The target is a rhodanese domain-containing protein from Nautiliaceae.

Target sequence: MENIDLILLNKINEHFKHFDQEFLKLKPCRIKVEEVIEKIKNDEKILILDIRTEYETSLVGYTYKNTLNIPLNKLFEEENIEKLLQYKDHTIIVSCHSGARTIVATAFLHLLGIENSKSLEGGIAAFADAVKP

Starting minibinder sequence: QSRLELIYEFLEENFSALKDEPDEQNKVLVRLMLLMAEILERAARAEGASPSFRRRVRSMIRRFRRFLQ

Backbone model:
Amino acid sequence: MENIDLILLNKINEHFKHFDQEFLKLKPCRIKVEEVIEKIKNDEKILILDIRTEYETSLVGYTYKNTLNIPLNKLFEEENIEKLLQYKDHTIIVSCHSGARTIVATAFLHLLGIENSKSLEGGIAAFADAVKP
Amino acid sequence: QSRLELIYEFLEENFSALKDEPDEQNKVLVRLMLLMAEILERAARAEGASPSFRRRVRSMIRRFRRFLQ
């Protein structure tokens, strides 16, 4: 195990007690695109966190005013976690292409204290489907 | 069902969903899952989990490492 991996291991171990049965079994950190659309219509504090690669976002992306693109390979760097901690009054919607990657990413965000993050079911593709004419 | 078993099932379920699509982001996810699996192995040893459970966790760790190579 490399020294960098050991540092992350210790951080995860410190927060391991918060990884409870409700989170693991019921996955309460999920949110459907319909609920996100409703929150936007009600002008609620929402941040869309797009964890796709820079290449993917260069081709298709969100135009929503409160959007950050932090690729997954950079997401857990200290400066990015510190940035996300500034959004405690927001609901952070973690988005990828189809939703599969965000379950794991959101679990780790919760372990690091970003408990206001939610995994967007269906990713950006679900938004495209939901807003079709 | 124990907390350790729930963590094992979480890792197994998500690896099964990811293993057939080897791209760079899936490798980042499996790397994170490997870190959690290593925590699970340490906890299983410290809490005296059954030898069969400890073997399953070590097997999972080997599978994650193989995926990342």
């Amino acid at each position: 195990m490399e020294n960098i991996d050991l540092i992350l291991l210790n951080k995860i171990n410190e927060h391991f007690k918060h990884f409870d049965q409700e989170f693991l079994k019921l996955k309460p950190c999920r949110i459907k695109v319909e609920e996100v659309i409703e929150k936007i219509k009600n002008d609620e504090k929402i941040l869309i966190l797009d964890i796709r690669t820079e290449y993917e976002t260069s081709l298709v992306g969100y135009t929503y005013k409160n959007t950050l693109n932090i690729p997954l390979n950079k997401l857990f760097e200290e400066e990015n976690i510190e940035k996300l901690l500034q959004y405690k009054d927001h609901t952070i919607i973690v988005s990828c292409h189809s939703g599969a990657r965000t379950i794991v990413a959101t679990a780790f965000l919760h372990l690091l204290g970003i408990e206001n993050s939610k995994s967007l079911e269906g990713g950006i593709a679900a938004f495209a489907d939901a807003v079709k004419p | 069902q124990s907390r350790l078993e729930l963590i094992y099932e979480f890792l197994e379920e998500n690896f099964s969903a990811l293993k057939d699509e080897p791209d760079e982001q899936n490798k980042v996810l499996v790397r994170l899952m490997l870190l959690m699996a290593e925590i699970l192995e340490r906890a299983a040893r410290a809490e005296g989990a059954s030898p069969s459970f400890r073997r399953r966790v070590r097997s999972m760790i080997r599978r994650f490492r193989r995926f990342l190579q």

All structures and effects on binding described here are computed predictions, not measurements.

## Variant 1

The binder receives alanine in place of Val28, which rests on target Leu72 and Asn73, and phenylalanine in place of Met36, which meets target Phe108. The variant ranks far lower than the starting design, which remains the current lead. No reliable binding geometry emerges. Lost packing at 28 or crowding by a rigid ring at 36 could be responsible.

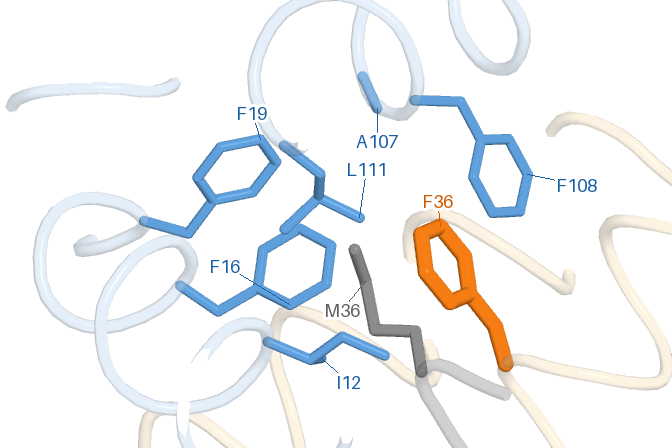
Phenylalanine in place of Met36 near target Phe19 and Phe108, with the old side chain gray, the new one orange and target residues blue. Throughout, dashed lines are the polar contacts of just the one model drawn; the text goes by what most predictions agree on, which may be fewer bonds.

## Variant 2

This variant has glutamine in place of Met33, a partner of target Val104, and tyrosine in place of Arg42, which only grazes target Leu9. Predicted affinity is much lower, and the binder's placement is uncertain. A polar amide is plausibly a poor substitute for methionine against a hydrophobic valine, though the tyrosine may contribute.

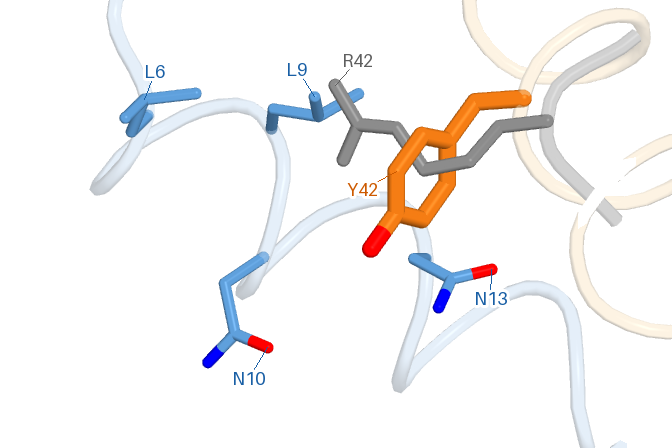
Tyrosine in place of Arg42, near target Leu9 and Asn13.

## Variant 3

The mutations are serine in place of Arg3, tyrosine in place of Leu6 and methionine in place of Leu32. Arg3 brushes target Phe16, Lys17 and Asp20, Leu6 contacts target Gln21 and Leu24, and Leu32 lies against target Phe76 and Phe108. The variant underperforms the current lead in silico. Its contacts cannot be assigned, but either leucine may fit its site better than the replacement does.

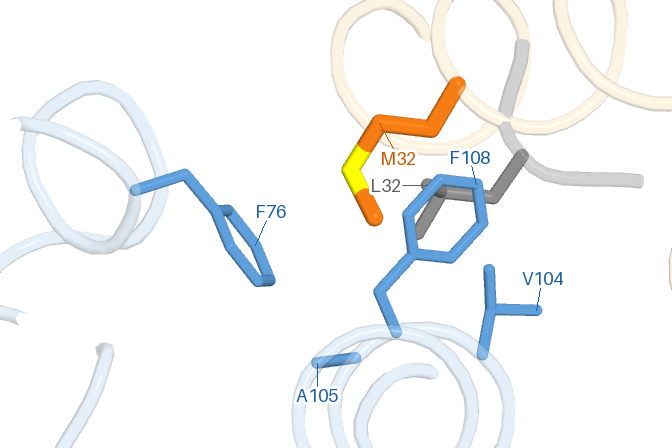
Methionine in place of Leu32, beside target Phe76 and Phe108.

## Variant 4

The second helix takes serine in place of Asn26, valine in place of Ile39 and glutamate in place of Arg45. Asn26 just reaches target Arg101, Ile39 sits against target Leu9, Ile12 and Phe16, and Arg45 has no lasting partner. Predicted affinity is higher, and this becomes the current lead.

Ser26 forms a hydrogen bond with target Arg101, Val39 contacts target Ile12, Asn13 and Phe16, and Glu45 stays unengaged. Binder Leu4, Leu40 and Ala43 also close around target Phe16. The smaller valine may let the helices settle there, but its effect cannot be separated from those of the other mutations.

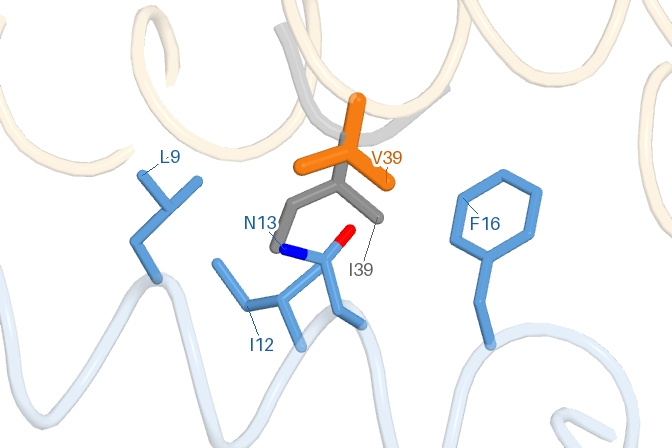
Valine in place of Ile39, among target Leu9, Ile12, Asn13 and Phe16.

## Variant 5

Next come alanine in place of Val39 and glutamine in place of Leu40. Both original residues touch target Phe16, and the valine also meets target Ile12 and Asn13. The variant ranks far lower than the current lead and has no well-defined docking position. Shrinking one side chain while making its neighbor polar probably strips too much hydrophobic cover from the ring.

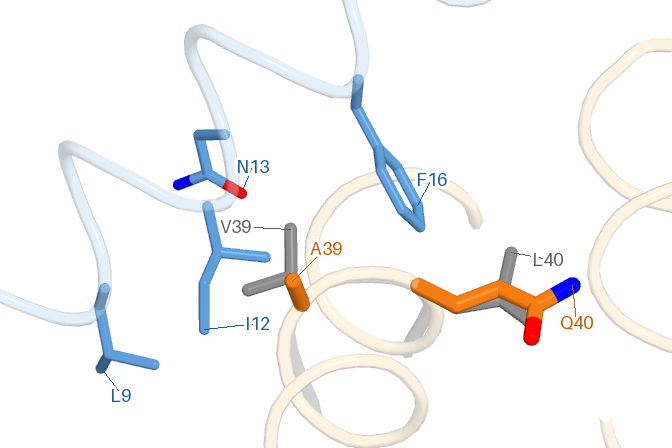
Alanine in place of Val39 and glutamine in place of Leu40, near target Ile12 and Phe16.

## Variant 6

Here the binder has threonine in place of Phe10, tryptophan in place of Asp23 and glutamine in place of Leu29. Phe10 touches target Leu24, Asp23 forms a salt bridge with target Arg101, and Leu29 nestles among target Leu72, Arg101, Val104 and Ala105. Predicted affinity is far lower.

Thr10 only skims target Ile103, and Trp23 finds no steady partner. Gln29 hydrogen-bonds to the backbone of target Ala100 and still touches Arg101, but gives up the leucine's other contacts. The new bond probably cannot repay the lost nonpolar packing.

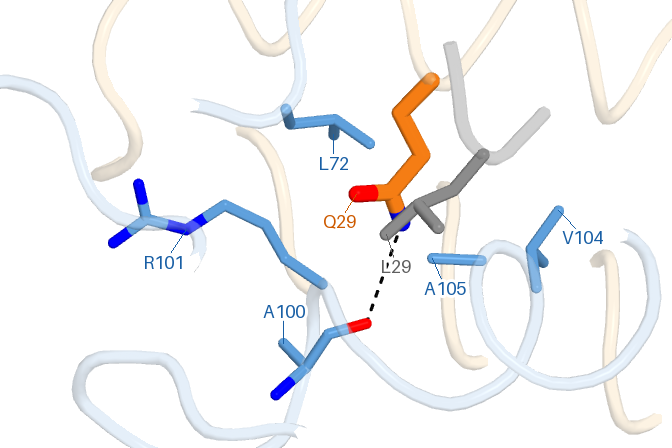
Glutamine in place of Leu29, among target Leu72, Ala100, Arg101 and Val104.

## Variant 7

This pair is glutamate in place of Gln25 and methionine in place of Val39. Gln25 hydrogen-bonds to the backbone of target Ile51 and touches target Thr53 and Leu72, while Val39 faces target Ile12, Asn13 and Phe16. The variant strongly underperforms in silico, with no dependable complex predicted. Charged glutamate lacks glutamine's hydrogen-bond donor, which the backbone contact may require, and methionine may be too long for its site.

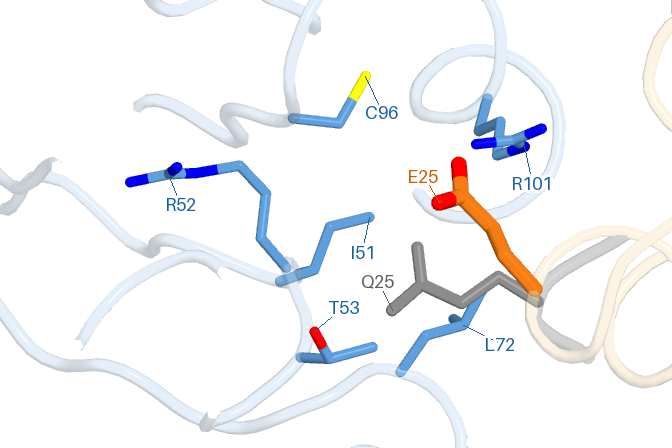
Glutamate in place of Gln25, laid onto the earlier design's pose near target Ile51, Thr53 and Leu72.

## Variant 8

The binder now carries glutamine in place of Arg31, which lightly touches target Met1 and Asp5, and lysine in place of Leu32, which packs against target Phe76 and Phe108. It ranks far lower, and its orientation is unresolved. A likely cause is the cost of taking a charged amine out of water and setting it in a hydrophobic patch.

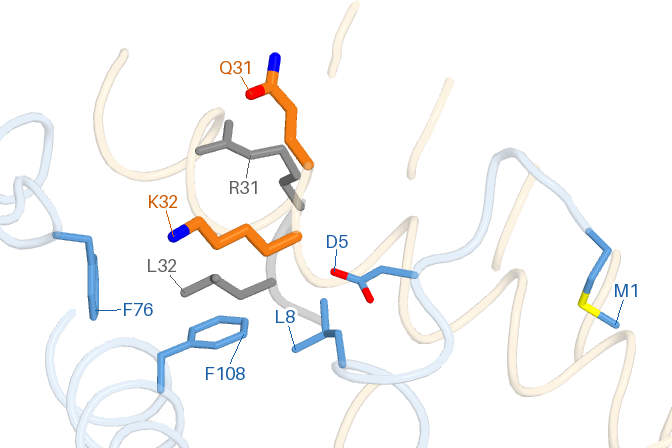
Lysine in place of Leu32 and glutamine in place of Arg31, with target Asp5, Phe76 and Phe108.

## Variant 9

Arginine in place of Met36 accompanies asparagine in place of Arg42. Met36 lies against target Phe19 and Phe108, whereas Arg42 makes only glancing contact with target Leu9 and Asn13. Predicted affinity is much lower. No trustworthy contacts are available, but the aromatic site probably suits a flexible nonpolar chain better than a large charged one.

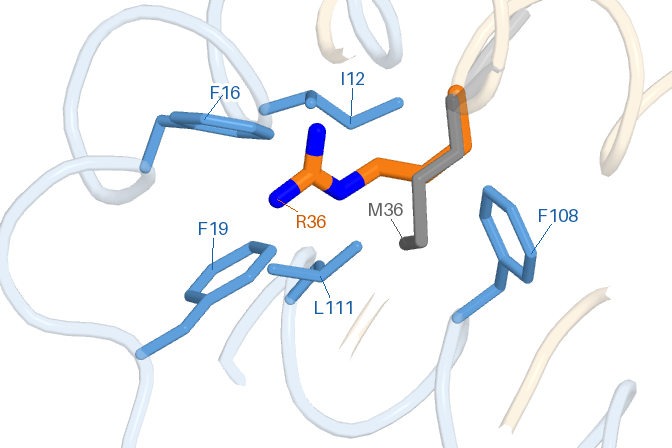
Arginine in place of Met36, superimposed on the earlier design's pose beside target Phe19 and Phe108.

## Variant 10

The mutations are isoleucine in place of Leu4, glutamine in place of Asp23 and alanine in place of Leu40. Both leucines contact target Phe16, and Asp23 pairs with target Arg101. The variant greatly outperforms the current lead in silico, and all three mutations are carried forward.

Ile4 keeps the contact with target Phe16, while Gln23 and Ala40 make no steady contacts. The gains appear in the binder's loop, where Glu21 now lies against target Ala100 and Arg101, and Pro22 against target Thr53. Releasing the Asp23 salt bridge may let the loop settle. Similar loop contacts arise in variant 6, however, so they do not guarantee improvement.

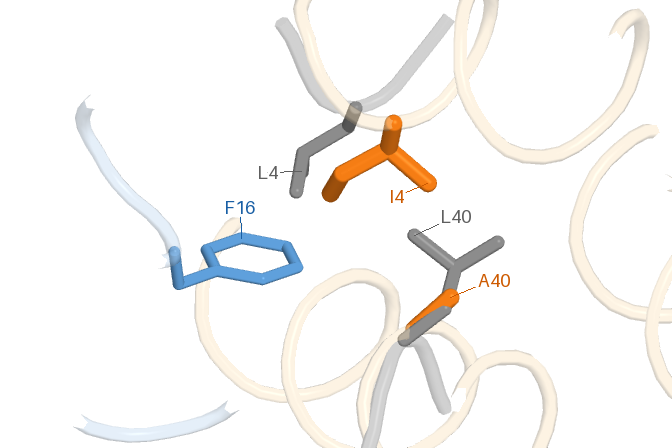
Isoleucine in place of Leu4 and alanine in place of Leu40, with target Phe16.

## Variant 11

This variant combines tyrosine in place of Leu6, phenylalanine in place of Asn14 and leucine in place of Val28. Leu6 touches target Asp20 and Gln21, Asn14 meets target Val104, and Val28 meets target Leu72. It ranks far lower than the current lead and cannot be placed with confidence. Every replacement is larger, which suggests crowding.

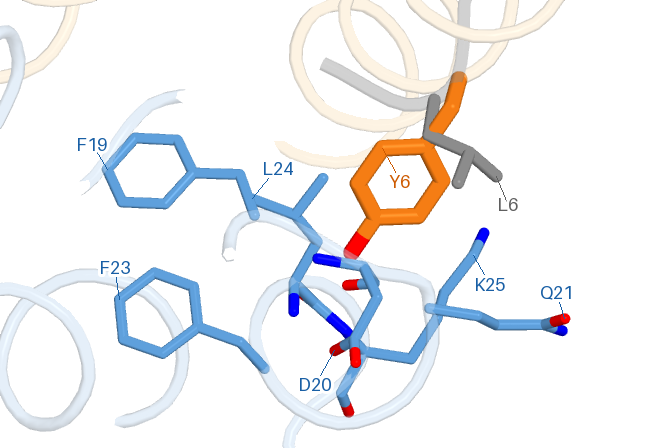
Tyrosine in place of Leu6, laid onto the earlier design's pose near target Asp20, Gln21 and Leu24.

## Variant 12

The binder takes valine in place of Arg3, glutamine in place of Arg31 and proline in place of Ala43. In the current lead, Arg3 lies along target Phe16, Lys17 and Phe19, Arg31 forms a salt bridge with target Asp5, and Ala43 touches target Phe16. Predicted affinity is far lower, with no clear binding mode. Valine's short reach, the lost charge and proline's tendency to break helices could each contribute.

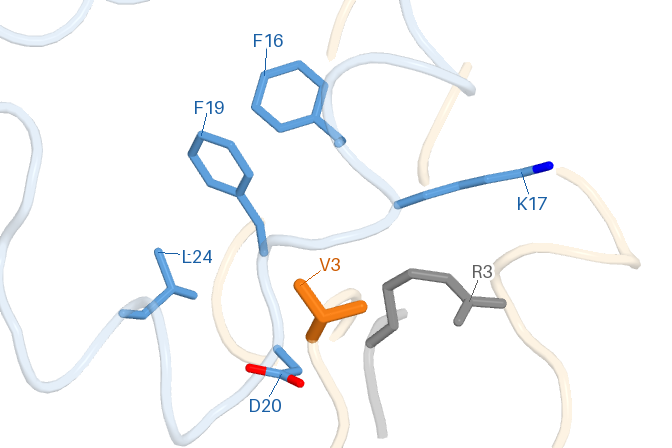
Valine in place of Arg3, near target Phe16, Lys17 and Phe19.

## Variant 13

Tyrosine in place of Phe10 joins methionine in place of Leu29 and proline in place of Leu35. Phe10 contacts target Leu24; Leu29 contacts target Leu72, Arg101, Val104 and Ala105; and Leu35 contacts target Asp5, Leu8 and Leu9. The variant underperforms in silico by a wide margin.

Tyr10 shifts to target Phe19, Ile103 and Val104, Met29 loses target Ala105, and Pro35 meets target Leu8 and Ile12. Binder Arg31 loses its salt bridge, and Met36 leaves target Phe19. Losses on both sides of the proline suggest that it distorts the second helix.

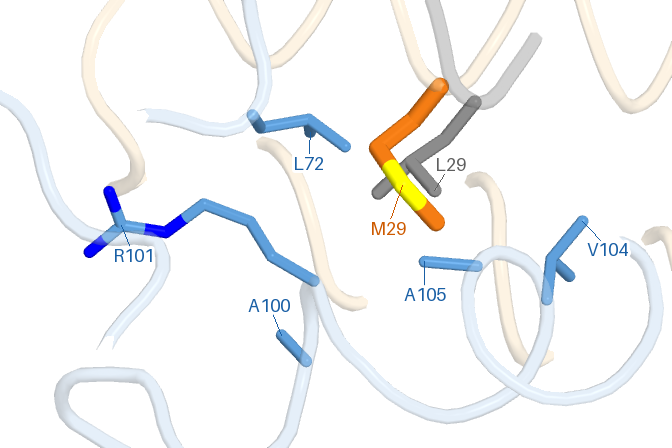
Methionine in place of Leu29, among target Leu72, Arg101, Val104 and Ala105.

## Variant 14

The mutations are tryptophan in place of Phe10, serine in place of Asn14 and alanine in place of Leu29. The originals touch, respectively, target Leu24, target Val104, and the target pocket of Leu72, Arg101, Val104 and Ala105. This variant ranks lower than the current lead.

Trp10 reaches target Ile103, Val104 and Ala107, but Ser14 makes only faint contact and Ala29 retains just target Val104. The broad indole ring apparently fails to offset what the smaller residues surrender.

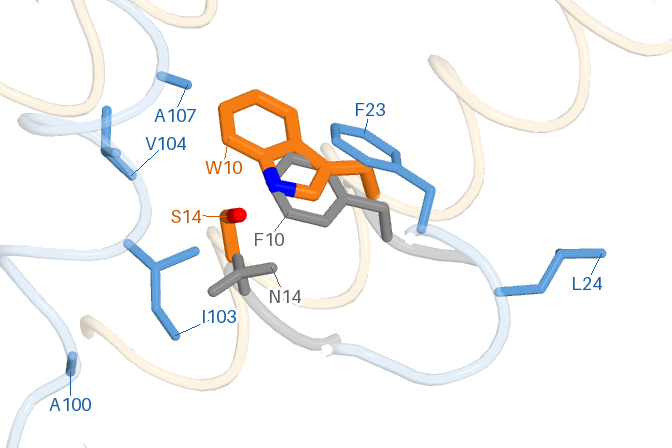
Tryptophan in place of Phe10 and serine in place of Asn14, near target Leu24, Ile103 and Val104.

## Variant 15

This design has lysine in place of Glu13, lysine in place of Ala17 and aspartate in place of Glu21. Glu13 forms a salt bridge with target Lys25, Ala17 grazes target Ala100, and Glu21 rests on target Ala100 while pairing with Arg101. Predicted affinity is much lower, and the complex is poorly defined. The lysines may repel the target's basic residues, and aspartate may be too short to preserve the loop's salt bridge.

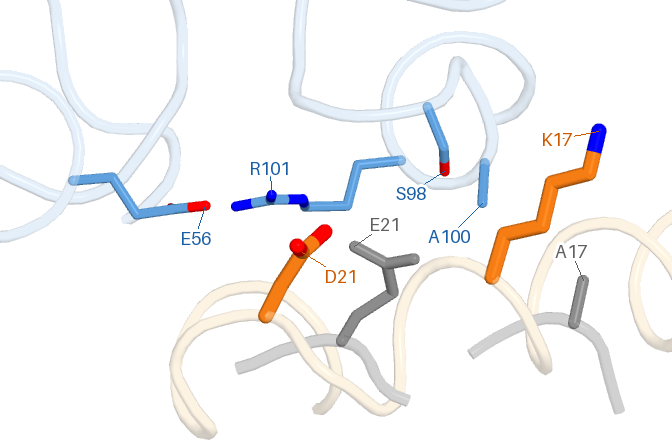
Aspartate in place of Glu21 and lysine in place of Ala17, overlaid on the earlier design's pose near target Ala100 and Arg101.

## Variant 16

Tryptophan in place of Leu6 comes with serine in place of Glu21 and aspartate in place of Pro22. Leu6 meets target Asp20 and Gln21, Glu21 engages target Ala100 and Arg101, and Pro22 touches target Thr53 and Arg101. The variant ranks far lower, without a credible docked structure. The loop may need both its glutamate and its rigid proline, although bulk at position 6 could also interfere.

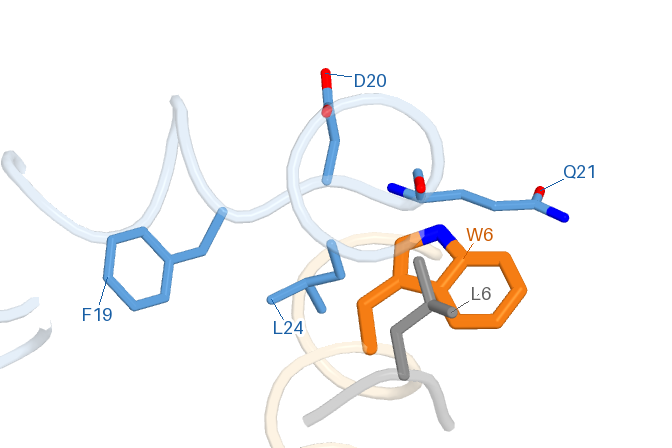
Tryptophan in place of Leu6, near target Asp20, Gln21 and Leu24.

## Variant 17

The binder receives leucine in place of Ala40, restoring the starting residue, and leucine in place of Met60 in the third helix. Neither outgoing residue has a steady target contact. The variant outperforms the current lead in silico and replaces it.

Leu40 only brushes target Phe16, and Leu60 makes no lasting contact, so their own contacts do not explain the gain. Elsewhere, binder Arg31 adds a salt bridge to target Glu2, and Met36 reaches target Ile12. A subtle change in the binder's internal packing is one possibility.

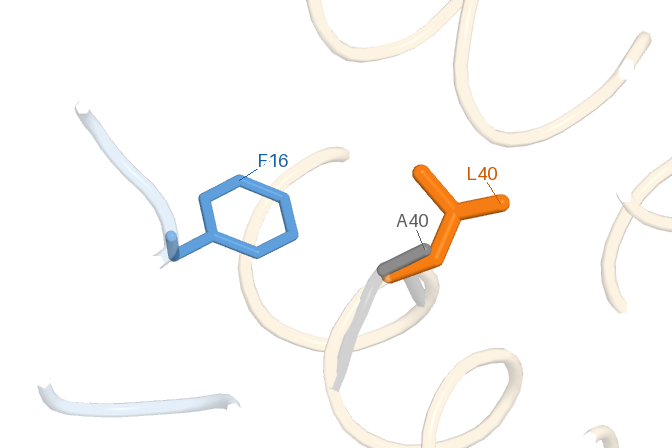
Leucine in place of Ala40, beside target Phe16.

## Variant 18

The mutations are methionine in place of Arg3, methionine in place of Ala17 and tryptophan in place of Glu21. Arg3 lies along target Phe16, Lys17 and Phe19 and hydrogen-bonds to their backbone, Ala17 skims target Ala100, and Glu21 pairs with target Arg101. Predicted affinity is far lower, and no reliable arrangement is found. The replacements probably cannot supply the polar interactions of arginine and glutamate.

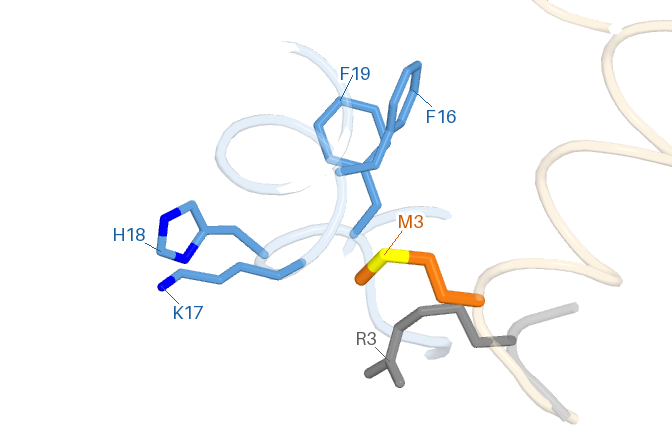
Methionine in place of Arg3, near target Phe16, Lys17 and Phe19.

## Variant 19

This variant has glutamate in place of Ile7, histidine in place of Gln25 and glutamate in place of Arg31. Ile7 covers target Phe16 and Phe19. Gln25 hydrogen-bonds to target Asn73, Arg101 and the Ile51 backbone, and Arg31 pairs with target Glu2 and Asp5. The variant ranks far lower.

His25 keeps the bonds to target Asn73 and Arg101 but switches its backbone bond to target Leu72. Glu7 merely grazes target Leu24, and Glu31 has no steady partner. Lost hydrophobic contact at 7 and charge repulsion at 31 are plausible causes.

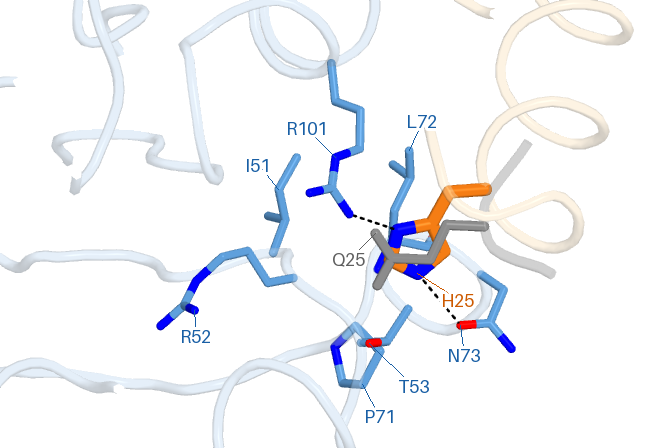
Histidine in place of Gln25, among target Ile51, Leu72, Asn73 and Arg101.

## The resulting design

The overall best is variant 17, which ranks far higher than the starting design and has a confidently predicted interface. It differs from the start by carrying Ile4, Gln23, Ser26, Val39, Glu45 and Leu60.

Final sequence: QSRIELIYEFLEENFSALKDEPQEQSKVLVRLMLLMAEVLERAAEAEGASPSFRRRVRSLIRRFRRFLQ

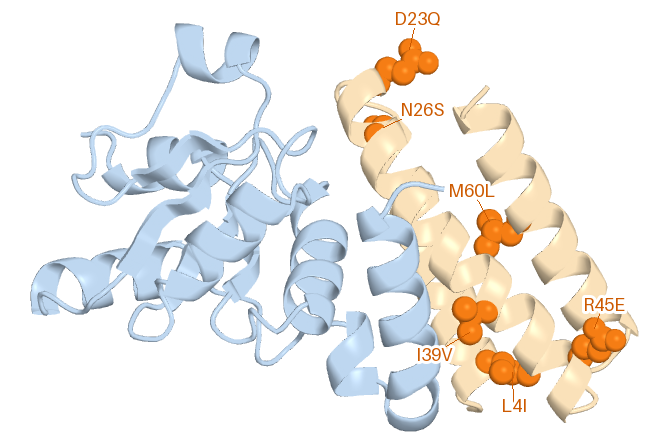
The whole final complex, with the target pale blue, the binder pale orange and side chains that differ from the start as orange spheres.

Because every variant combines mutations, preferences at single positions remain inferences. The predictions favor a center of medium-sized nonpolar side chains on the binder's second helix: Val28 and Leu29 against target Leu72, Met33 against target Val104, Leu32 against target Phe76 and Phe108, and Met36 against target Ile12, Phe19 and Phe108. Binder Ile4, Ile7, Val39 and Ala43 extend this surface around target Phe16.

At the edges, they favor polar groups of matching reach and charge. Binder Arg3 and Gln25 hydrogen-bond to the target backbone, Arg31 pairs with target Glu2 and Asp5, and Glu13 pairs with target Lys25. In the loop, Glu21 and Pro22 engage target Arg101, while a salt bridge from binder position 23 appears dispensable.

The predictions disfavor designs that put polar or charged residues in the hydrophobic center, shrink Leu29, place a large aromatic ring at position 6, reverse the paired charges, or introduce proline within the second helix.